Redesigning a small binder for a bacterial DUF4143 protein

The target is a DUF4143 domain-containing protein from bacteria, and the sequence used here may be one domain of it. The binder is a 64-residue minibinder made largely of five strands. Every structure and every outcome below was computed: a model predicted each complex and judged its interface, and nothing was measured in a laboratory.

Target sequence: MCHFLSDVEGYKTDLHFLRDVEGREVDFLVTENRRPWFAVEVKAGSKEVSKNLTYFGQRLEIPFRYQVVSEKDVDIRKDTVRIISLDRFLVSLV

Starting design: NRPGLEGEATVDPDGKSAELIIRRVGRDEPVLVIKISVDDDDDEETMRMEVTVNGKTRISTVRN

The two are predicted to dock like this:
């Protein structure tokens, strides 16, 4: 029986930068076996949710979307984005 | 979190820098390294995030 070799060599993580022809950018996209895992935008503030993160998150079906800020004790959700302090962000990945 | 992965996060006491290392269980080679730091100088604040995967590093910096 001739059949395809399964490409199950293990867990493969990769790193991307998102930019489209209109200049929308997101700092980091991390993928797992070529599927979106999480995206990160580093922002100065928590008052407005990143429109680029919302846009790419929806378009690429990114399950976890983080806007990381330097303010302490921030962890809120707006428009499918988690706006979160840097220390809490790292803990959320463990 | 993802099965077969384990992580270790280290946060400095002042909360202005942190590092995360994620590995597959049973392997020393990191899958993902994230380093974050905040430099607060007068009215100017800089936040820097560095992400490394498979020897590929990307850095993002934001100033306020």
């Amino acid at each position: 029986m001739c059949h395809f070799l399964s490409d199950v060599e293990g867990y493969k993580t990769d790193l991307h930068f998102l930019r489209d022809v209109e200049g929308r950018e997101v700092d980091f996209l991390v993928t797992e076996n070529r599927r979106p895992w999480f995206a990160v935008e580093v922002k100065a503030g928590s008052k407005e949710v990143s429109k680029n993160l919302t846009y790419f998150g929806q378009r690429l079906e990114i399950p976890f979307r983080y806007q990381v800020v330097s303010e302490k004790d921030v962890d809120i959700r707006k428009d499918t984005v988690r706006i979160i302090s840097l220390d809490r962000f790292l803990v959320s990945l463990v | 979190n993802r099965p077969g992965l384990e992580g270790e996060a280290t946060v400095d006491p002042d909360g202005k820098s942190a590092e995360l290392i994620i590995r597959r269980v049973g392997r020393d080679e990191p899958v993902l390294v994230i380093k974050i730091s905040v430099d607060d100088d007068d009215d100017e604040e800089t936040m820097r995030m560095e992400v490394t995967v498979n020897g590929k590093t990307r850095i993002s910096t934001v100033r306020n």

The starting design laid its strands against a mostly greasy face of the target. At the center, the binder's Met47 and Met49 packed among the target's Val42, Val68 and Phe89, while Ile34 and Ile36 met the target helix that carries Leu86, Phe89 and Leu90. Near one edge, the binder's Leu32 lay on the target's Phe38. Charged and polar contacts framed this core: the binder's Arg2 paired with the target's Glu32, Lys56 with Asp14, and Ser60 hydrogen-bonded to Asp27. Each design below was built on the best one so far, called the reference.

The first design combined p.Val31Pro + p.Leu32Ile, two neighbors in the third strand. Val31 had packed against the target's Thr13, and Leu32 against its Phe38. The predicted effect was negative, so the starting design remained the reference. Pro31 lost its steady contact, and Ile32 turned to the target's Trp37 instead of Phe38. Proline tends to disrupt strands, which may be part of the cost, though the two changes were not separated.

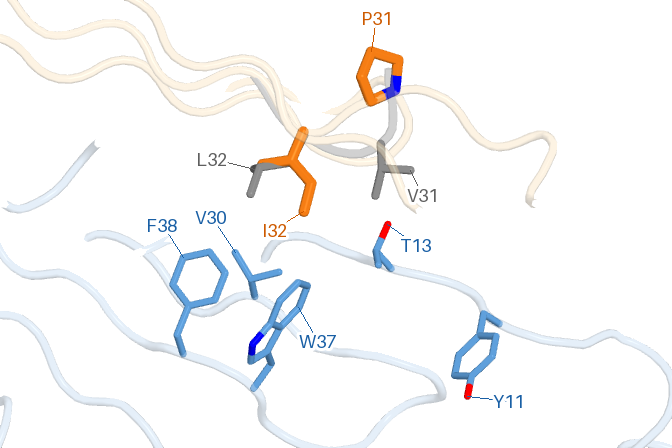
Close-up of p.Val31Pro and p.Leu32Ile near the target's Thr13, Trp37 and Phe38, with the old side chains in gray, the new ones in orange and the target's residues in blue. Throughout, dashed lines are the polar contacts of just the one model drawn; the text follows the consensus of the predictions, so the two can differ.

The next design paired p.Ile36Ala with p.Ser60Lys. Ile36, in strand three, had packed on the target's Leu86, Phe89 and Leu90; Ser60, in strand five, had hydrogen-bonded to Asp27 and rested on Phe28. The predicted effect was positive, and this design became the reference. Ala36 kept only Leu86, while Lys60 formed a salt bridge with Asp27 and also packed on Phe28 and Val42. A positive charge facing an acidic residue is a plausible gain, but the pair was tested only together.

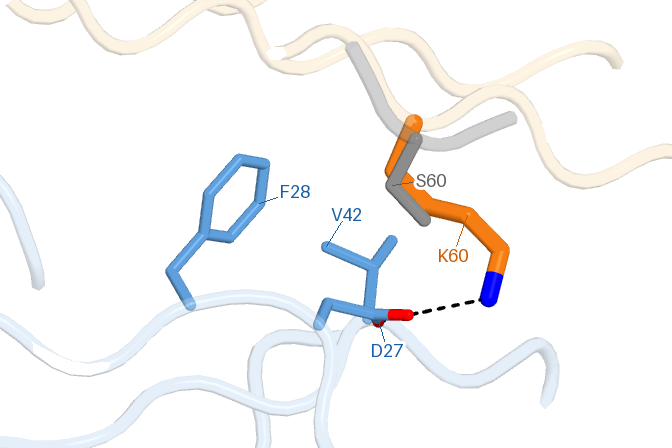
Close-up of p.Ser60Lys beside the target's Asp27, Phe28 and Val42.

Then came p.Gly7Glu + p.Met47Ile. Gly7, in strand one, had only grazed the target's Val94, whereas Met47 reached Val42, Val68, Val69, Ser70 and Leu86. The predicted effect was negative, and the reference stood. Glu7 now packed on Val94, but Ile47 held only Val42 and Ser70. The shorter isoleucine probably filled this greasy pocket less well than methionine.

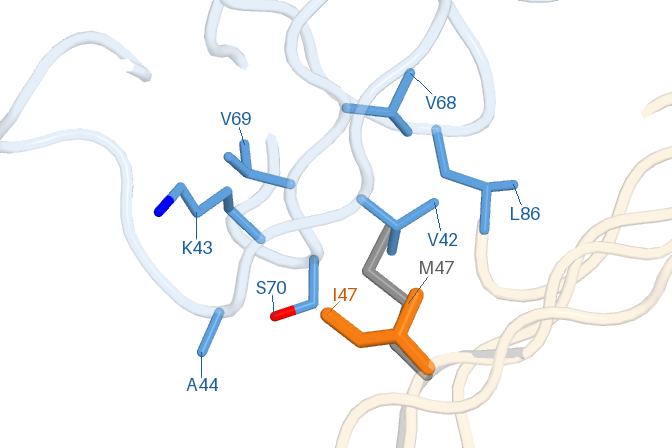
Close-up of p.Met47Ile near the target's Val42, Val68, Val69 and Leu86.

A further design carried p.Asn1Asp + p.Ala36Phe. Asn1 had no steady contact with the target in the reference, and Ala36 sat on Leu86. This time the predicted effect was negative, and the reference was kept. Phe36 touched more of the helix, adding Asp87 and Leu90, yet the binder's Ala9 and Val11 lost their packing on Val91 and Asp87. A bulky ring may have crowded the neighboring strands.

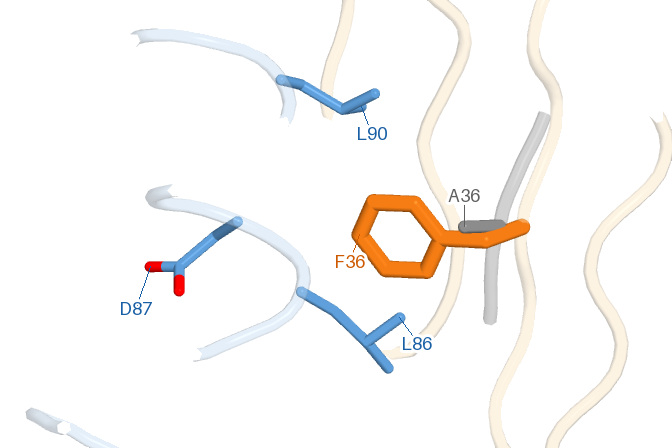
Close-up of p.Ala36Phe against the target's Leu86, Asp87 and Leu90.

Four substitutions followed in one design: p.Glu8Gln + p.Val11Lys + p.Lys56Phe + p.Lys60Arg. Glu8 had merely brushed Val94 and Val11 had packed on Asp87. Lys56 had bridged to the target's Asp14, and Lys60 to its Asp27. The predicted effect was negative, leaving the reference unchanged. Lys11 gained a salt bridge with Asp87 and Arg60 kept the one with Asp27, but Phe56 gave up its bridge and hardly touched Leu15. Replacing a charged partner of Asp14 with a greasy ring may have hurt, although the four changes cannot be told apart.

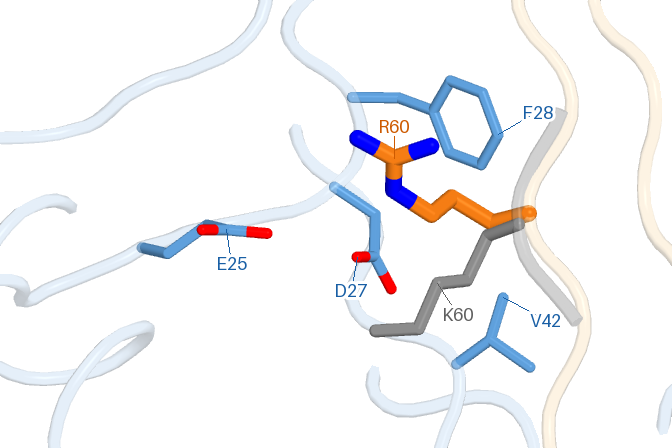
Close-up of p.Lys60Arg near the target's Asp27, Phe28 and Val42.

Strand four was changed twice in p.Glu45Asp + p.Met49Thr. Glu45 had hydrogen-bonded to the target's Ser70, and Met49 had been buried among Phe28, Val40, Val42, Val68 and Phe89. The predicted effect was strongly negative, and the reference carried on. Asp45 lost its hydrogen bond, and Thr49 kept only Phe28 and Val42. A small, partly polar side chain is likely a poor substitute for methionine in such greasy surroundings.

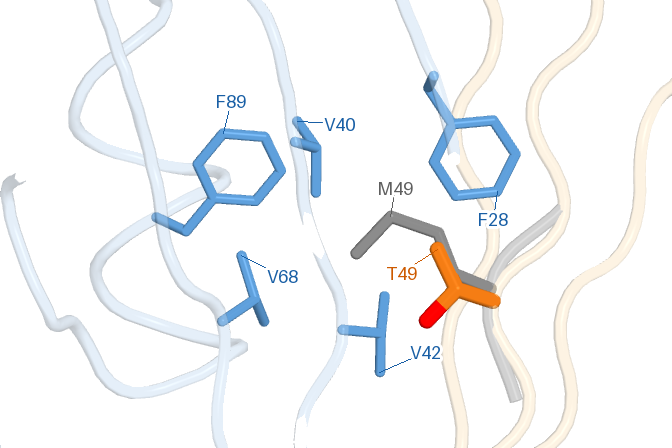
Close-up of p.Met49Thr among the target's Phe28, Val40, Val42, Val68 and Phe89.

The following design joined p.Val53Leu to p.Lys60Gly. Val53, at the end of strand four, had packed on the target's Thr13, Asp14 and Leu15; Lys60 was the residue paired with Asp27. Here the predicted effect was strongly negative, so the reference did not move. Leu53 held the same three neighbors, while Gly60 scarcely touched Asp27 or Phe28. With no side chain, glycine can supply neither charge nor packing, which may explain much of the loss.

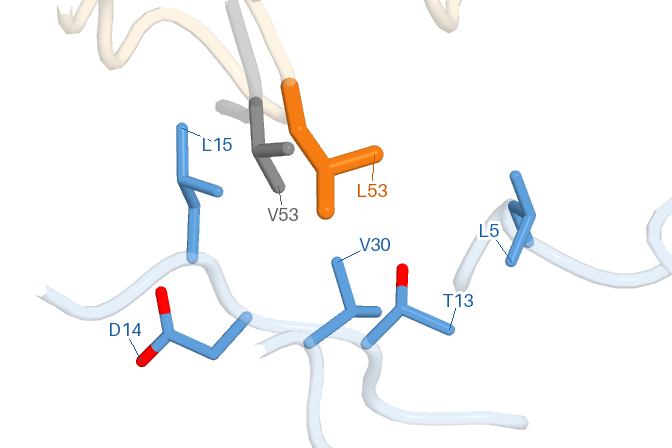
Close-up of p.Val53Leu near the target's Thr13, Asp14 and Leu15.

Another four-part design made p.Leu20Ile + p.Met49Val + p.Arg58Met + p.Val62Ala. Leu20 had packed on the target's Leu90 and Leu93, Met49 in the central pocket, and Val62 on Val42 and Ala44. Arg58 had lain over Leu15, Phe17 and Phe28 while hydrogen-bonding to the backbone of Asp27. The predicted effect was strongly negative; the reference stayed in place. Ile20 and Ala62 kept much of their packing, but Val49 lost Val40, Val68 and Phe89, and Met58 lost the hydrogen bond. The shorter side chain at 49 probably left the pocket underfilled, though the bundle hides each share.

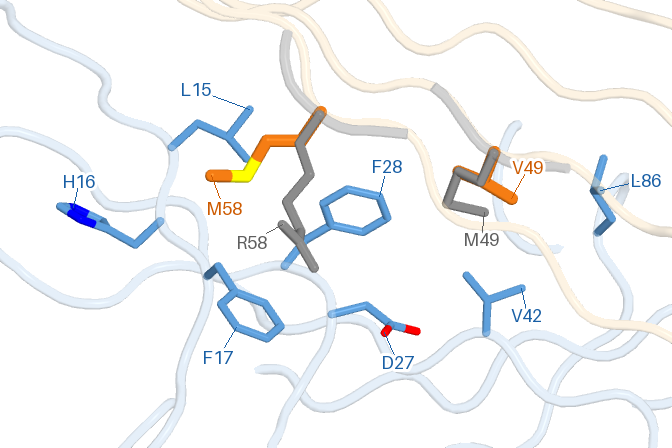
Close-up of p.Met49Val and p.Arg58Met near the target's Leu15, Phe17, Asp27, Phe28 and Val42.

Next were p.Ala9Ser + p.Ala18Val + p.Leu32Ser + p.Ala36Arg. In the reference these residues touched, in order, the target's Val91, Leu90, Phe38 and Leu86. The predicted effect was strongly negative, and the reference was retained. Val18 still packed on Leu90 and Arg36 added a salt bridge with Asp87, but Ser9 only grazed Val94 and Ser32 had no steady contact. Polar serine is a weak replacement where the partners are greasy, and the new salt bridge evidently did not compensate.

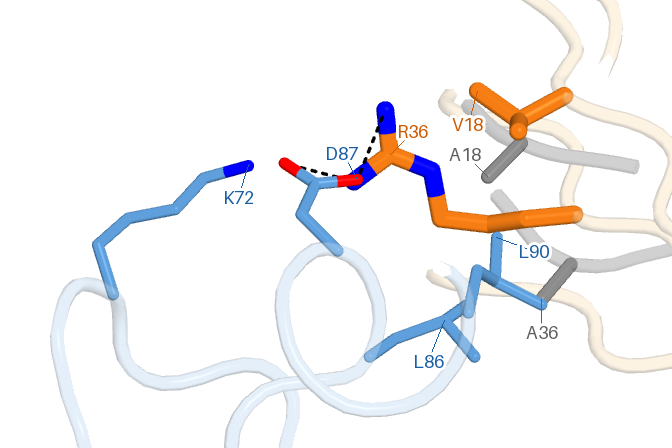
Close-up of p.Ala18Val and p.Ala36Arg near the target's Leu86, Asp87 and Leu90.

Two strand-five positions changed in p.Lys56Arg + p.Asn64Glu. Lys56 had bridged to the target's Asp14 and hydrogen-bonded to the backbone of Leu15, and Asn64 had rested on Ala44. The predicted effect was close to neutral, so the reference was not replaced. Arg56 lost both polar contacts and Glu64 barely met Ala44. The contacts don't explain why so little changed; perhaps these interactions at the edge count for less than they appear to.

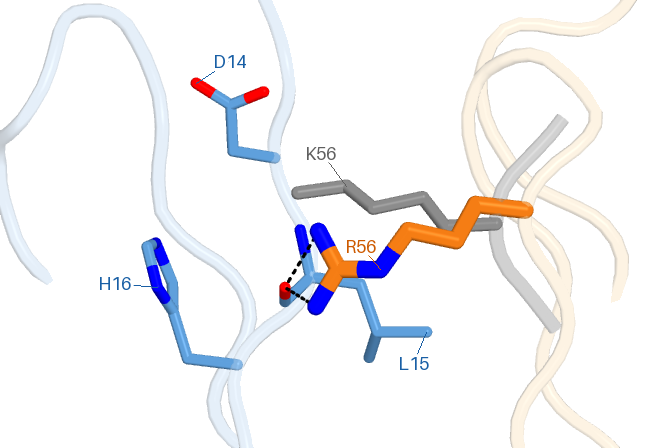
Close-up of p.Lys56Arg near the target's Asp14 and Leu15.

The core was the subject of p.Ile34Ala + p.Met49Phe. Ile34 had packed on the target's Phe89 and Leu90, close to where Met49 sat. The predicted effect was strongly negative, and the reference held. Ala34 only brushed Leu90, and Phe49 kept Phe28, Val42 and Phe89 but lost Val40 and Val68. One side chain became too small to cover its neighbors, and the rigid ring at 49 may not have fitted where flexible methionine did.

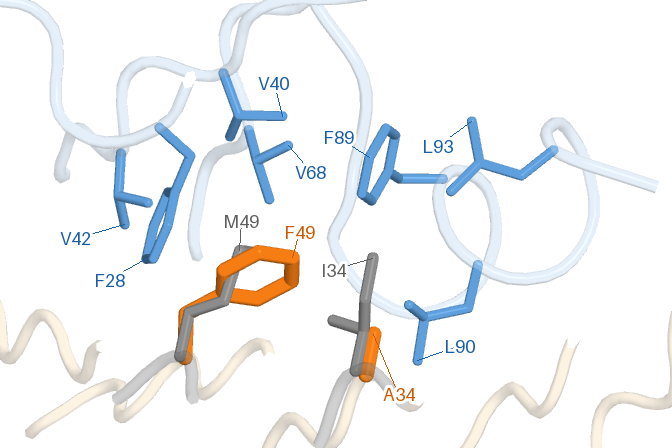
Close-up of p.Ile34Ala and p.Met49Phe near the target's Phe28, Val40, Val68, Phe89 and Leu90.

Polarity entered strand two with p.Leu20His, accompanied by p.Ser37Ala. Leu20 had packed on Leu90 and Leu93, and Ser37 had just touched Leu86. The predicted effect was negative, and the reference remained. His20 hydrogen-bonded to the backbone of Leu90 but lost Leu93, while Ala37 touched as little as before. A polar ring is probably less at home than leucine between two leucines.

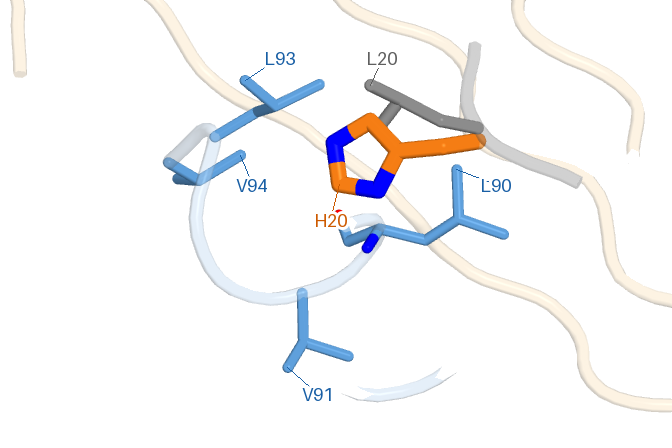
Close-up of p.Leu20His near the target's Leu90 and Leu93.

The design after that combined p.Lys16Arg + p.Leu32Ile. Lys16, in a loop, had lightly touched the target's Lys72, and Leu32 had packed on Phe38. The predicted effect was positive, and both substitutions were carried into a new reference. Ile32 now packed on Thr13 and Trp37, while Arg16 made only light contact with Ser70 and Lys72. Isoleucine's branched side chain suits a strand, which may have helped, but neither substitution was tried alone.

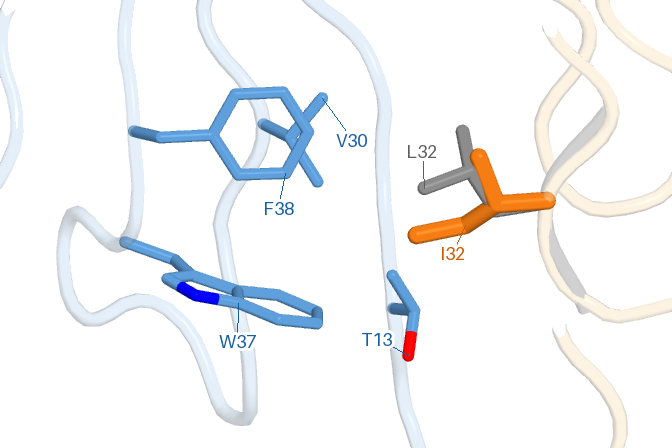
Close-up of p.Leu32Ile near the target's Thr13, Trp37 and Phe38.

Position 60 returned in p.Glu19Arg + p.Lys60Tyr. Glu19 had barely met Leu90, and Lys60 still bridged to Asp27 while packing on Phe28 and Val42. The predicted effect was roughly nil, and the reference was left as it was. Tyr60 lost the salt bridge but still packed on Asp27 and Phe28, and Arg19 made no more contact than Glu19. Aromatic packing on Phe28 may have partly made up for the lost charge.

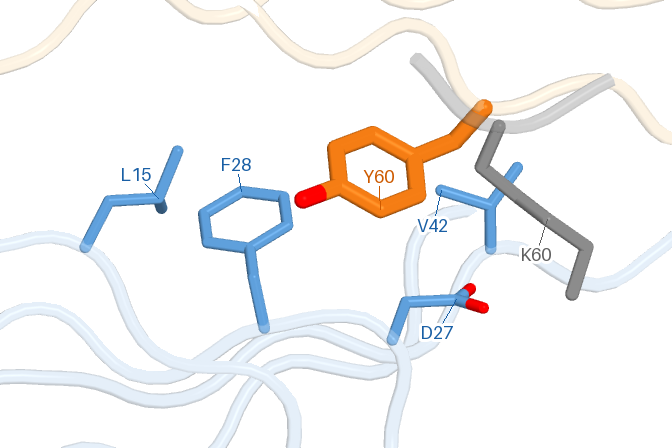
Close-up of p.Lys60Tyr near the target's Asp27, Phe28 and Val42.

Two residues were trimmed in p.Ala18Gly + p.Val62Ala. Ala18 had packed on the target's Leu90, and Val62 on Val42 and Ala44. Again the predicted effect was almost nil, with no change of reference. Gly18 only grazed Leu86 and Leu90, and Ala62 kept Val42 alone. The side chains removed were small to begin with, so there may have been little to lose.

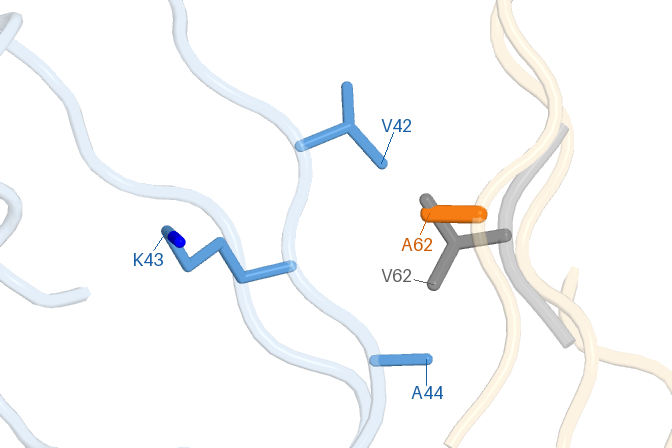
Close-up of p.Val62Ala near the target's Val42 and Ala44.

A broader change came with p.Ala36Ile + p.Met47Tyr + p.Met49Leu + p.Lys56Glu. Ala36 had packed on Leu86, the two methionines in the central pocket, and Lys56 had paired with Asp14. The predicted effect was negative, and the reference survived. Ile36 gained Asp87 and Leu90, but Tyr47 lost Val42, Val68 and Val69, Leu49 lost Val40, Val68 and Phe89, and Glu56 lost its salt bridge. The loss of greasy packing by both methionines is the likeliest reason, with a negative charge near Asp14 another candidate.

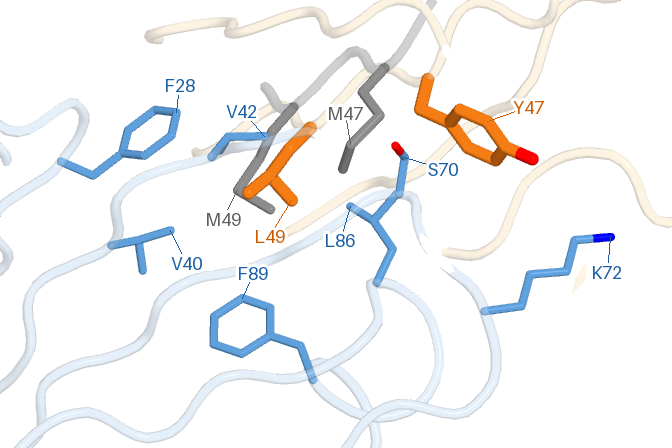
Close-up of p.Met47Tyr and p.Met49Leu near the target's Val40, Val42, Ser70, Leu86 and Phe89.

In p.Glu19Ile + p.Lys60Trp, the old residues had the contacts already described: a light touch on Leu90 for Glu19, and the bridge to Asp27 for Lys60. The predicted effect was negative, and the reference was unchanged. Trp60 packed on Asp27 and Phe28, much as tyrosine had, and Ile19 still barely touched Leu90. The salt bridge was lost in both aromatic designs, so these contacts alone don't explain the different outcomes.

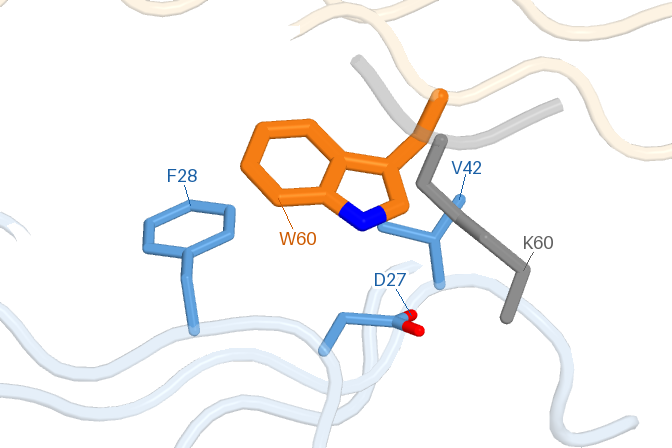
Close-up of p.Lys60Trp near the target's Asp27, Phe28 and Val42.

The next design held p.Leu5Phe + p.Ala18Gly + p.Leu20Val + p.Ile59Thr. Leu5 had packed on the target's Trp37, Ala18 on Leu90, and Leu20 on Leu90 and Leu93, while Ile59 had barely touched Phe28. The predicted effect was positive, and all four substitutions were carried forward. Phe5 packed on Glu32 as well as Trp37, Val20 kept both leucines, and Gly18 and Thr59 made only light contact. The larger aromatic surface beside Trp37 is a reasonable explanation, but the four were never separated.

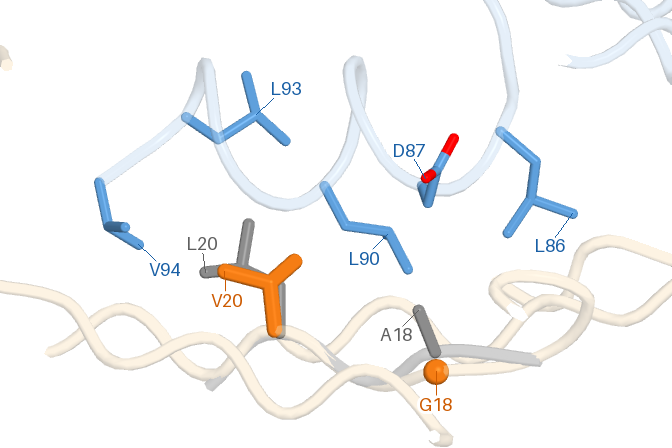
Close-up of p.Ala18Gly and p.Leu20Val near the target's Leu86, Leu90 and Leu93.

That was the last design tried, and it is the overall best, with a predicted interface far better than that of the starting design. It carries p.Leu5Phe, p.Lys16Arg, p.Ala18Gly, p.Leu20Val, p.Leu32Ile, p.Ile36Ala, p.Ile59Thr and p.Ser60Lys.

Final design: NRPGFEGEATVDPDGRSGEVIIRRVGRDEPVIVIKASVDDDDDEETMRMEVTVNGKTRTKTVRN

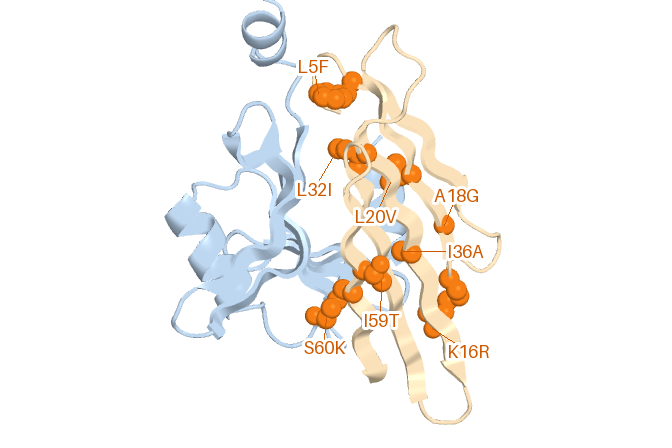
The whole final complex, with the target in pale blue, the binder in pale orange and the side chains that differ from the start as orange spheres.

What do the predictions favor against this target? Above all, a greasy center. Binder positions 47 and 49 favor methionine: isoleucine and tyrosine at 47, and threonine, valine, phenylalanine and leucine at 49, all came in designs predicted to be worse, and all lost contact with Val68. Position 34 seems to want a sizeable greasy residue, though alanine there was tried only alongside a change at 49. Position 20 accepted valine in the best design, while histidine appeared in a worse one.

Against the target helix, small side chains seem enough at positions 18 and 36. Phenylalanine, arginine and isoleucine at 36 all reached more of the target, yet their designs were predicted to be worse. Near Trp37 and Phe38, the best design uses phenylalanine at 5 and isoleucine at 32; serine at 32 and proline at 31 are best avoided, with the caution that each was tested in company.

At the edge, lysine at 60 suits the target's Asp27 and Phe28. Tyrosine was tolerated there, but glycine came with a large predicted loss. Lysine at 56 can pair with Asp14, but arginine lost that pairing at no clear predicted cost, so it looks less critical. The broader lesson is to fill the greasy center first, put positive charge beside the acidic rim, and not to assume that an extra contact or salt bridge will repay disturbed packing elsewhere.